# Reshaping a minibinder against thiamine diphosphokinase

The surface covered by this binder lay on a bacterial thiamine diphosphokinase, where the ends of two helices and their adjoining loops met the start of the chain. The binder, a 69-residue miniprotein, faced it with two helices of its own.

Target sequence: MGEKKAVIALNGFLTGKKEDYQKYIRDIDLVIGADGGALLLKKINVIPDLVIGDFDSLTESELNFFKKQGVTIRKYPVEKDETDGELALNYCIEKGYGIVYFIGALGGRVDQQLANIFLLEMANRYGVKAIVKEPDEEIGLINDRLLIRDKQGARFSILPLDDRVSGVSLKGFKYPLKNAILNRYKTRGISNKIVENKATVKVEKGLLMYIISEE

Starting binder: MTEDEKRMEMIKTRLEDQLKEPSAAKEKVLRRAVKKAKSNLEPETFERQAQQMKKESPAAYELLMRLLQ

The two are predicted to dock like this:
């Protein structure tokens, strides 16, 4: 059996149609609503397996709805500094999930979006492959290589997560790179474009974040 | 507890869980986690915490070393 997959719904925006998410979730082993993210799942007619949070943003009626559906509720005290997204990710790490998709991670307040994106690095520290995944937006990390298929025309950006990332090669992009060095405080690698059916990224040393945007 | 200590404590718990209920899928994820911890920590810090784990849970320590090979 392959590695287990989870989806964590956060409290931002869903940018796609209900049907897109319903199809996406069918192959997922665990669906988690992180506090207000549970309401996003409700809007797209997805019943989570688990809802995690302090529940300050959910009414008693909303909680009862989930309980009646057989949803497991894990309430956490507000005494810790962790966001509900971090708590949900910890649950997946602890339970041995290998792949985590975040939906509802983007939109709204910038500080919340940045915190959600930084959860990708937290997951990476524990061996978990985490991806912010919307129908038109994908954010992930590259440890050594990434293969992209069927995304011609999409905008593509890379950002170094170490002071210096080396051995960076881009094939199948409008602006290719060969064995390049990226420095964290520079903007090299932003606003590229995928131009081939198969595009590849290689990294010899360091960690990159990638962003794929379709319009 | 320091963040490094919290990380290694979680790894110990996951190693013990793998010993109790083995799974190839869990082991694959755990192998990545253990290798990341070793690469992220200073060698002296990793060795100290691994020796602490050996004291507390010899079986978890043995699995840790096997996964690092």
């Amino acid at each position: 059996m392959g590695e287990k997959k989870a989806v964590i719904a956060l409290n931002g925006f869903l940018t796609g149609k209900k049907e897109d998410y319903q199809k996406y979730i069918r192959d997922i082993d665990l669906v988690i609503g992180a506090d207000g993210g549970a309401l996003l799942l409700k809007k797209i007619n997805v019943i989570p397996d688990l809802v995690i949070g302090d529940f300050d943003s959910l009414t008693e009626s909303e909680l009862n709805f989930f309980k009646k559906q057989g949803v497991t509720i894990r309430k956490y005290p507000v005494e810790k500094d962790e966001t509900d997204g971090e708590l949900a990710l910890n649950y997946c790490i602890e339970k041995g999930y290998g792949i985590v998709y975040f939906i509802g991670a983007l939109g709204g307040r910038v500080d919340q979006q940045l915190a959600n994106i930084f959860l990708l690095e937290m997951a990476n520290r524990y061996g978990v492959k985490a991806i912010v995944k919307e129908p038109d937006e994908e954010i992930g990390l590259i440890n050594d290589r990434l293969l992209i298929r069927d995304k011609q025309g999409a905008r593509f950006s890379i950002l170094p997560l170490d002071d210096r990332v080396s051995g960076v090669s881009l094939k199948g992009f409008k602006y290719p790179l060969k064995n390049a060095i990226l420095n964290r405080y520079k903007t090299r690698g932003i606003s590229n474009k995928i131009v081939e059916n198969k595009a590849t990224v290689k990294v010899e040393k360091g960690l990159l974040m990638y962003i794929i945007s379709e319009e | 507890m320091t963040e490094d200590e919290k990380r290694m404590e979680m790894i110990k718990t996951r190693l013990e869980d793998q010993l109790k209920e083995p799974s190839a899928a869990k082991e694959k994820v755990l192998r990545r986690a253990v290798k990341k911890a070793k690469s992220n920590l200073e060698p002296e810090t990793f060795e100290r915490q691994a020796q602490q784990m050996k004291k507390e849970s010899p079986a978890a320590y043995e699995l840790l070393m096997r996964l690092l090979q």

Each step applied mutations to the running best, beginning with the starting binder. All structures and binding effects were computed, and would need experiments to confirm them.

## 1. Arginine 14 to phenylalanine, alanine 25 to arginine

On the binder's first helix, Arg14 lay against target Ile93 and hydrogen-bonded to the target backbone at Ile93 and Tyr126. Ala25, on the second, grazed the target's N-terminus.

In this variant, the predicted hold on the target was far weaker, and the starting binder was retained. No reliable binding position emerged. Arg25 may have crowded the target, but either mutation could have been responsible.

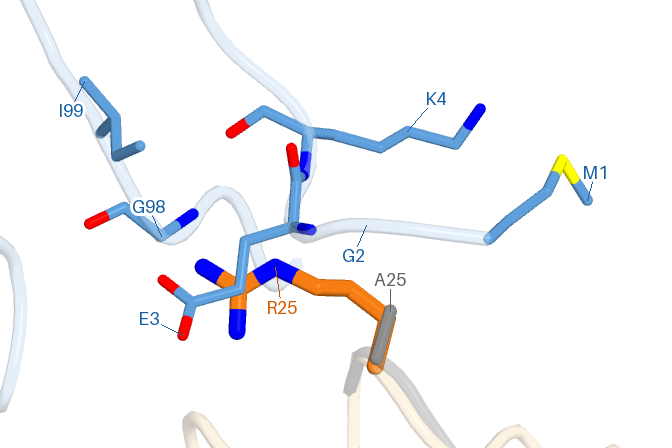
Alanine 25 (gray) to arginine (orange), overlaid on the earlier pose near target Met1 through Lys4 (blue). Throughout, dashed lines are the polar contacts of just the one model drawn; the text follows the consensus of the predictions, so the two can differ.

## 2. Arginine 14 to phenylalanine, aspartate 17 to asparagine

The same replacement of Arg14 was paired with a mutation of Asp17, a first-helix residue without lasting target contact.

Predicted affinity increased, and this variant became the running best. Phe14 rested against target Ile93, Glu94 and Tyr126, while Asn17 hydrogen-bonded to target Glu94. The ring plausibly suited that partly nonpolar patch, and the amide removed a negative charge near a glutamate, though neither effect was isolated. Suspicion for step 1 now fell on Arg25.

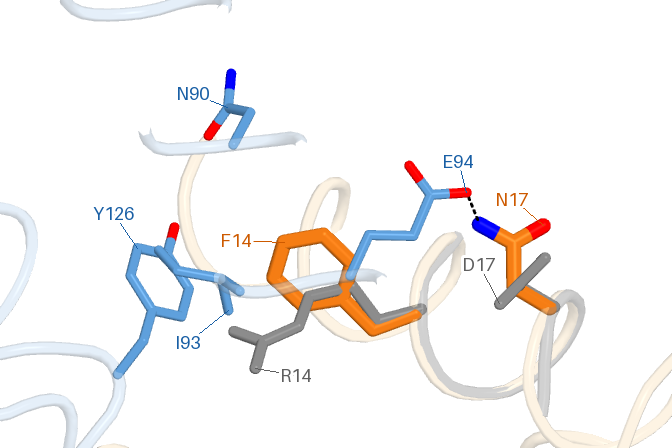
Arginine 14 to phenylalanine and aspartate 17 to asparagine, with the old binder overlaid on the new pose near target Ile93, Glu94 and Tyr126.

## 3. Threonine 13 to asparagine, alanine 25 to arginine

Thr13, on the first helix, had no consistent partner, while Ala25 now sat against target Lys4.

The computed call was far worse, and both mutations were dropped. The binder's placement was uncertain, again suggesting that arginine fitted poorly at position 25, through either bulk or charge.

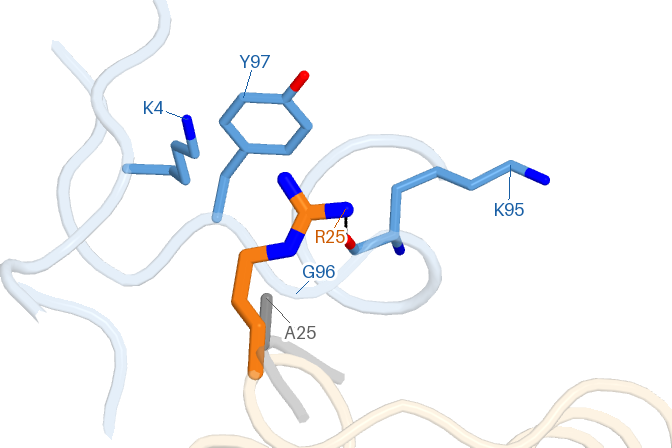
Alanine 25 to arginine, beside target Lys4, Lys95, Gly96 and Tyr97.

## 4. Phenylalanine 14 to isoleucine, alanine 25 to histidine, lysine 28 to histidine

Phe14 spanned target Ile93, Glu94 and Tyr126, and Ala25 met target Lys4. On the second helix, Lys28 formed a salt bridge with target Glu3 and hydrogen-bonded to the backbone of target Met1.

The modelled grip loosened greatly, so the running best stood. Ile14 reached only target Ile93. Both histidines touched the target, but His28 lacked the lysine's polar bonds. Either loss could have contributed, as could added bulk at position 25.

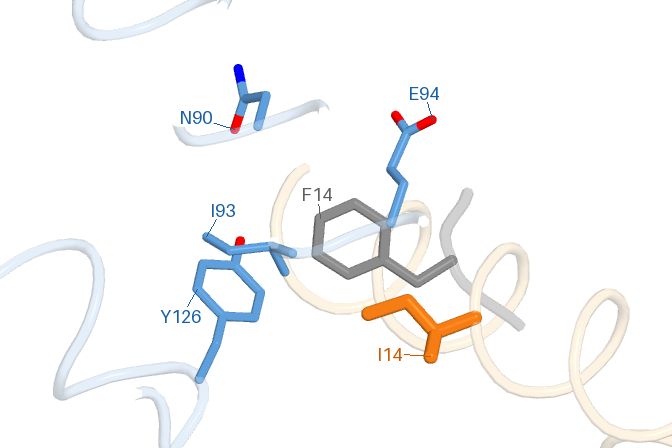
Phenylalanine 14 to isoleucine, facing target Asn90, Ile93, Glu94 and Tyr126.

## 5. Alanine 25 to arginine, lysine 26 to alanine

Ala25 touched target Lys4, and its neighbor Lys26 lay along target Glu94, Lys95 and Gly96.

The binder's hold was predicted to be much weaker, and the variant was discarded. It had no dependable pose, like both earlier variants containing Arg25, which made that residue the likelier cause.

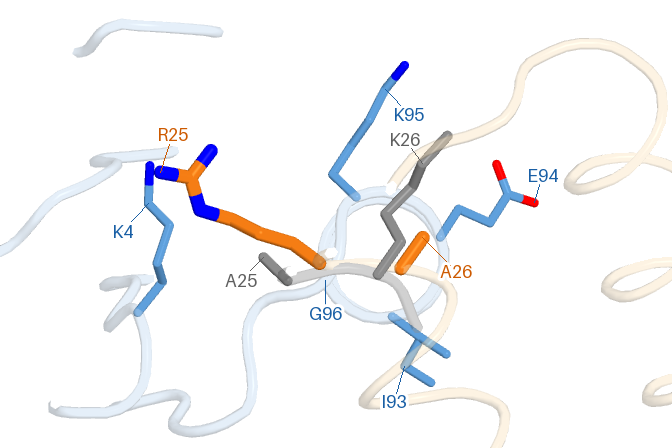
Alanine 25 to arginine and lysine 26 to alanine, near target Lys4 and Ile93 through Gly96.

## 6. Methionine 10 to serine, alanine 25 to tryptophan

Met10, on the first helix, leaned on target Tyr126, and Ala25 on target Lys4.

Expected affinity decreased sharply, and neither mutation was kept. No trustworthy complex was obtained. Serine may have offered too little nonpolar surface, or tryptophan may have needed too much room.

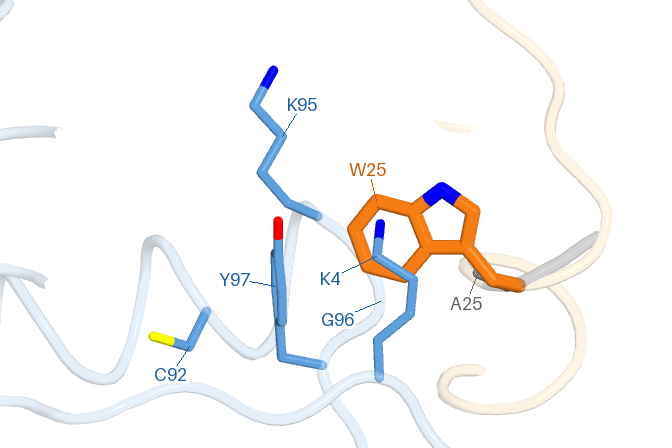
Alanine 25 to tryptophan, overlaid on the earlier pose near target Lys4, Lys95 and Gly96.

## 7. Phenylalanine 14 to arginine, alanine 25 to glutamate, lysine 28 to glutamate

Phe14 covered the patch around target Ile93, Ala25 adjoined target Lys4, and Lys28 paired with target Glu3.

The prediction came out far worse, leaving the running best unchanged. The binder found no clear position. Glu28 might have repelled target Glu3, but the variant also lost the ring and enlarged position 25.

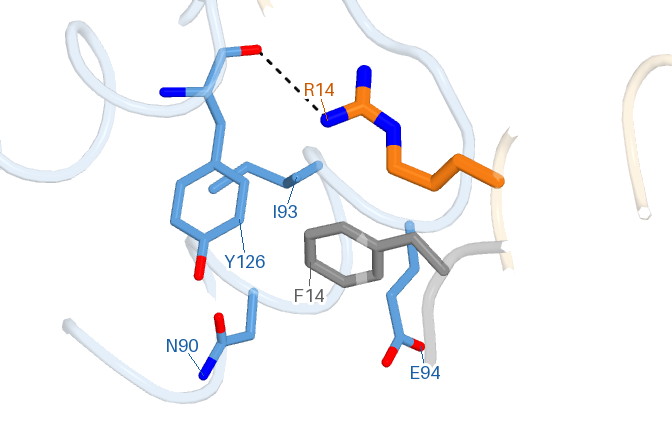
Phenylalanine 14 to arginine, opposite target Ile93, Glu94 and Tyr126.

## 8. Methionine 10 to isoleucine, valine 29 to tyrosine

Met10 contacted target Tyr126, while Val29, on the second helix, nestled against target Gly96.

The predicted grip loosened markedly, and the pair was set aside. With the pose unresolved, one possibility was that tyrosine could not fit where valine had closely approached the target's loop.

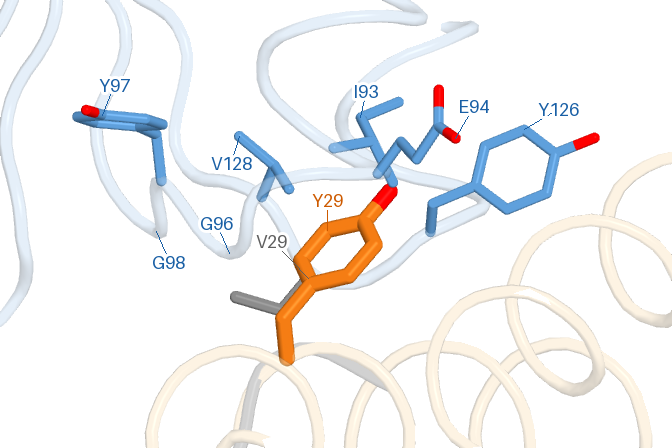
Valine 29 to tyrosine, overlaid on the earlier pose near target Gly96, Tyr97, Gly98 and Tyr126.

## 9. Asparagine 17 to arginine, arginine 32 to asparagine

Asn17 hydrogen-bonded to target Glu94. From the second helix, Arg32 made a salt bridge with target Glu3 and a hydrogen bond to the backbone of target Gly127.

In this variant the computed hold was far weaker, so it was rejected. No firm arrangement emerged. Short, neutral Asn32 probably could not replace both bonds, although Arg17 may also have interfered.

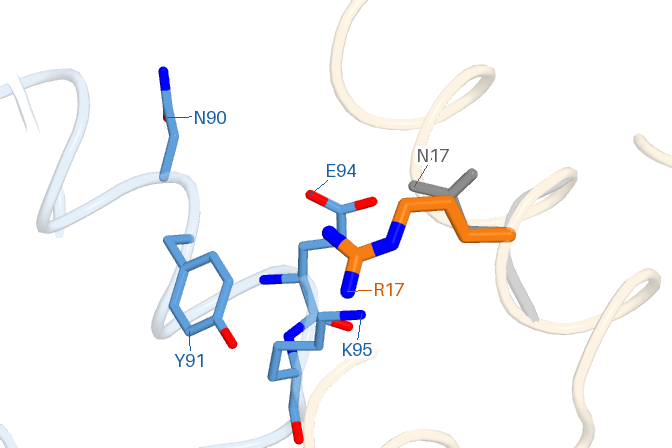
Asparagine 17 to arginine, overlaid on the earlier pose near target Asn90, Tyr91, Glu94 and Lys95.

## 10. Threonine 13 to asparagine, lysine 36 to asparagine

Thr13 still lacked a steady partner. Lys36, on the second helix, stretched past target Asn124, Arg125 and Gly127 to hydrogen-bond with target Asn143.

Modelled affinity increased, and both mutations entered the running best. Asn36 hydrogen-bonded to the backbone of target Asn124, perhaps a good match for a short amide, while Asn13 made no lasting contact. The contacts explained the gain only partly, since binder Arg7 lost a hydrogen bond and binder Lys28 its salt bridge.

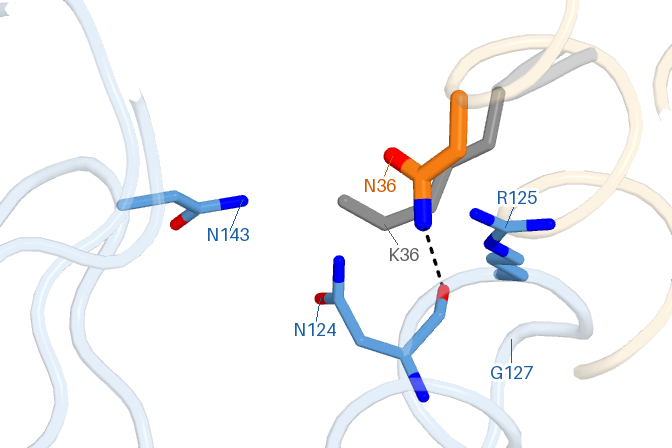
Lysine 36 to asparagine, beside target Asn124, Arg125, Gly127 and Asn143.

## 11. Lysine 6 to histidine, lysine 26 to arginine

Lys6, on the first helix, only brushed target Tyr126, and Lys26 ran along target Glu94 through Gly96.

The computed call was worse, and both lysines stayed. His6 remained marginal, while Arg26 touched target Gly96 and hydrogen-bonded to the backbone of target Glu94. These contacts did not explain the decline.

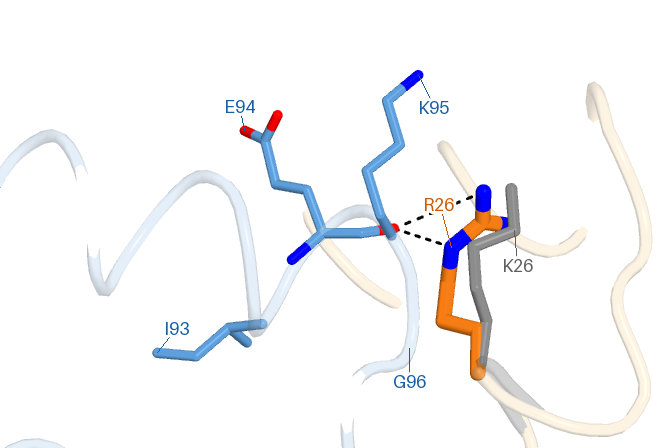
Lysine 26 to arginine, alongside target Ile93 through Gly96.

## 12. Asparagine 17 to arginine, lysine 26 to arginine, asparagine 36 to glutamate

Asn17 now just skimmed target Glu94, Lys26 lay over target Glu94 through Gly96, and Asn36 bonded to the backbone of target Asn124.

The expected grip loosened severely, and nothing was carried forward. The pose was indeterminate. Glutamate's side chain could not donate a hydrogen bond as asparagine's could, but both arginines had also appeared in earlier losing variants.

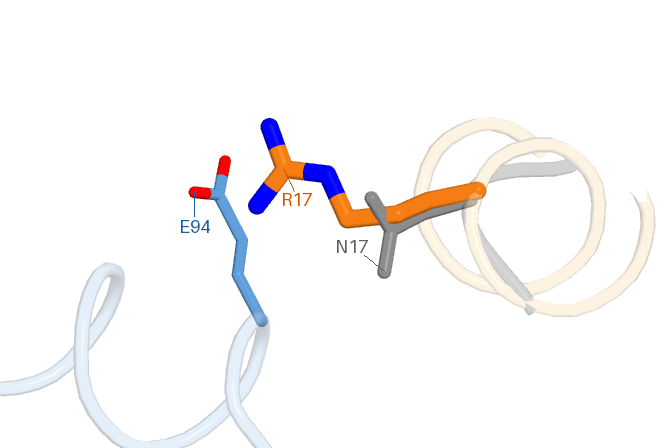
Asparagine 17 to arginine, overlaid on the earlier pose beside target Glu94.

## 13. Methionine 10 to isoleucine, lysine 26 to alanine, asparagine 40 to glutamine

Met10 touched target Tyr126, and Lys26 target Glu94 through Gly96. Asn40, on the second helix, had no regular contact.

The binder's predicted hold was stronger, making this the running best. Ile10 fitted against target Asn90, Ile93 and Tyr126, whereas Ala26 and Gln40 scarcely reached the target. Elsewhere, binder Lys6 gained a salt bridge with target Asp81, and binder Arg7 and Asn13 hydrogen-bonded to target Arg125 and Glu94, respectively. Phe14 lost contact with target Tyr126.

Isoleucine's broader packing may have helped, though it was not tested alone. Its acceptance here pointed to Tyr29 as the likelier problem in step 8.

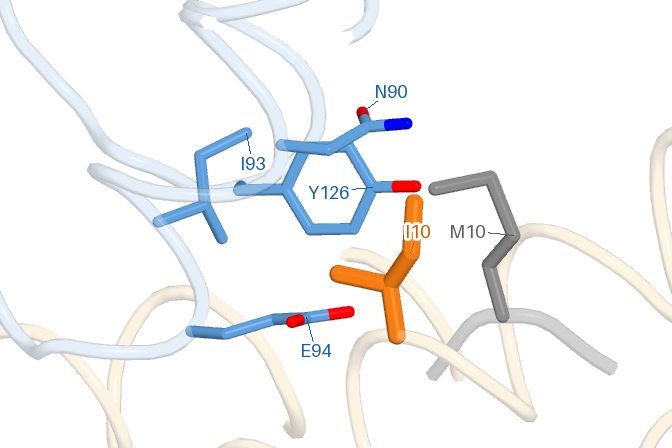
Methionine 10 to isoleucine, facing target Asn90, Ile93, Glu94 and Tyr126.

## 14. Arginine 7 to lysine, asparagine 36 to threonine

Arg7, on the first helix, lay across target Arg125 and Tyr126, bonding to the former's backbone despite their like charges. Asn36 hydrogen-bonded to the target backbone at Asn124 and Arg125.

Predicted affinity decreased steeply, and the running best was retained. Lys7 kept the hydrogen bond but packed only against target Tyr126. Thr36 touched target Arg125 without either backbone bond. The missing bonds, the reduced packing or both probably mattered.

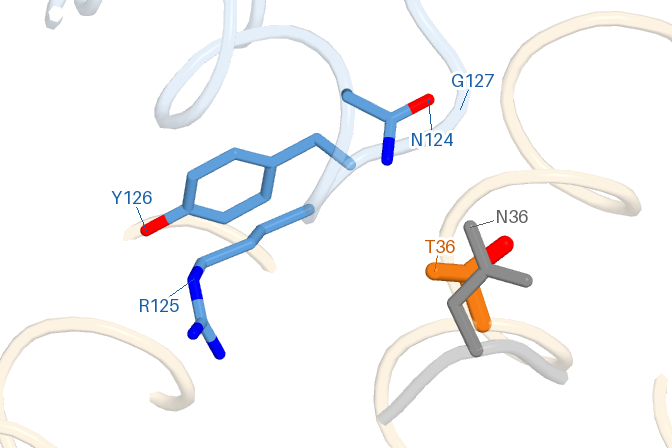
Asparagine 36 to threonine, beside target Asn124 through Gly127.

## 15. Arginine 7 to tyrosine, phenylalanine 14 to aspartate

Arg7 engaged target Arg125 and Tyr126, while Phe14 covered target Ile93, Glu94 and Gly96.

The modelled verdict was far worse, and both mutations were discarded. No convincing pose was found. Asp14 would have replaced nonpolar packing with a negative charge near target Glu94, and Tyr7 may have lost arginine's backbone bond.

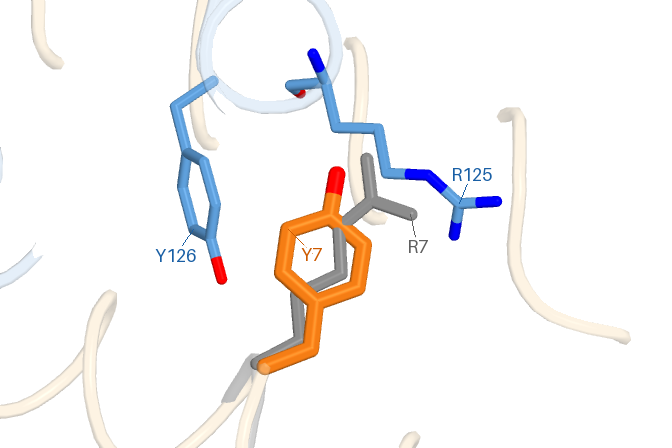
Arginine 7 to tyrosine, overlaid on the earlier pose near target Arg125 and Tyr126.

## The final design and what this target wanted

The design from step 13 was the best overall, with a confidently modelled interface and far better predicted binding than the start. It carried Ile10, Asn13, Phe14, Asn17, Ala26, Asn36 and Gln40.

Final binder: MTEDEKRMEIIKNFLENQLKEPSAAAEKVLRRAVKNAKSQLEPETFERQAQQMKKESPAAYELLMRLLQ

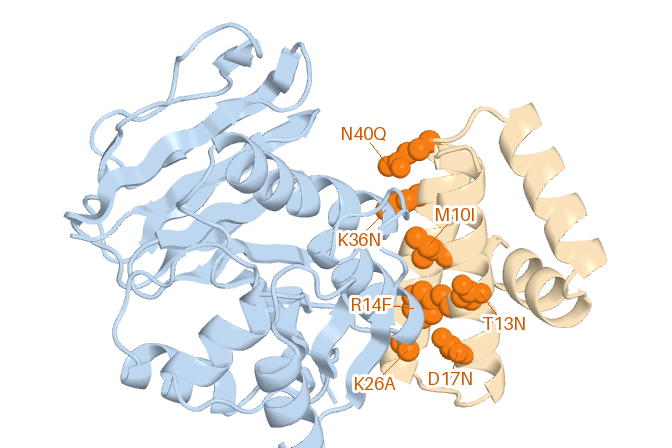
The final complex, with the target pale blue, the binder pale orange and side chains that differ from the start as orange spheres.

The predictions favored a nonpolar center, with binder Ile10, Ile11, Phe14 and Ala33 covering the patch formed by target Ile93 and Tyr126. Around it they favored hydrogen-bond donors, with binder Arg7, Arg32 and Asn36 reaching the target backbone from Asn124 to Gly127. Neutral amides at binder positions 13 and 17 met target Glu94, while positive side chains at 6 and 32 paired with target Asp81 and Glu3.

Because mutations always came in groups, single-residue lessons remained inferences. The most consistent was to keep binder position 25 small, since every variant that enlarged it was predicted to bind far worse. More tentatively, the predictions argued against a bulky ring at binder position 29, arginine at 17 or 26, trading away Phe14, and replacing the residues that bonded to the target backbone from positions 7, 32 and 36.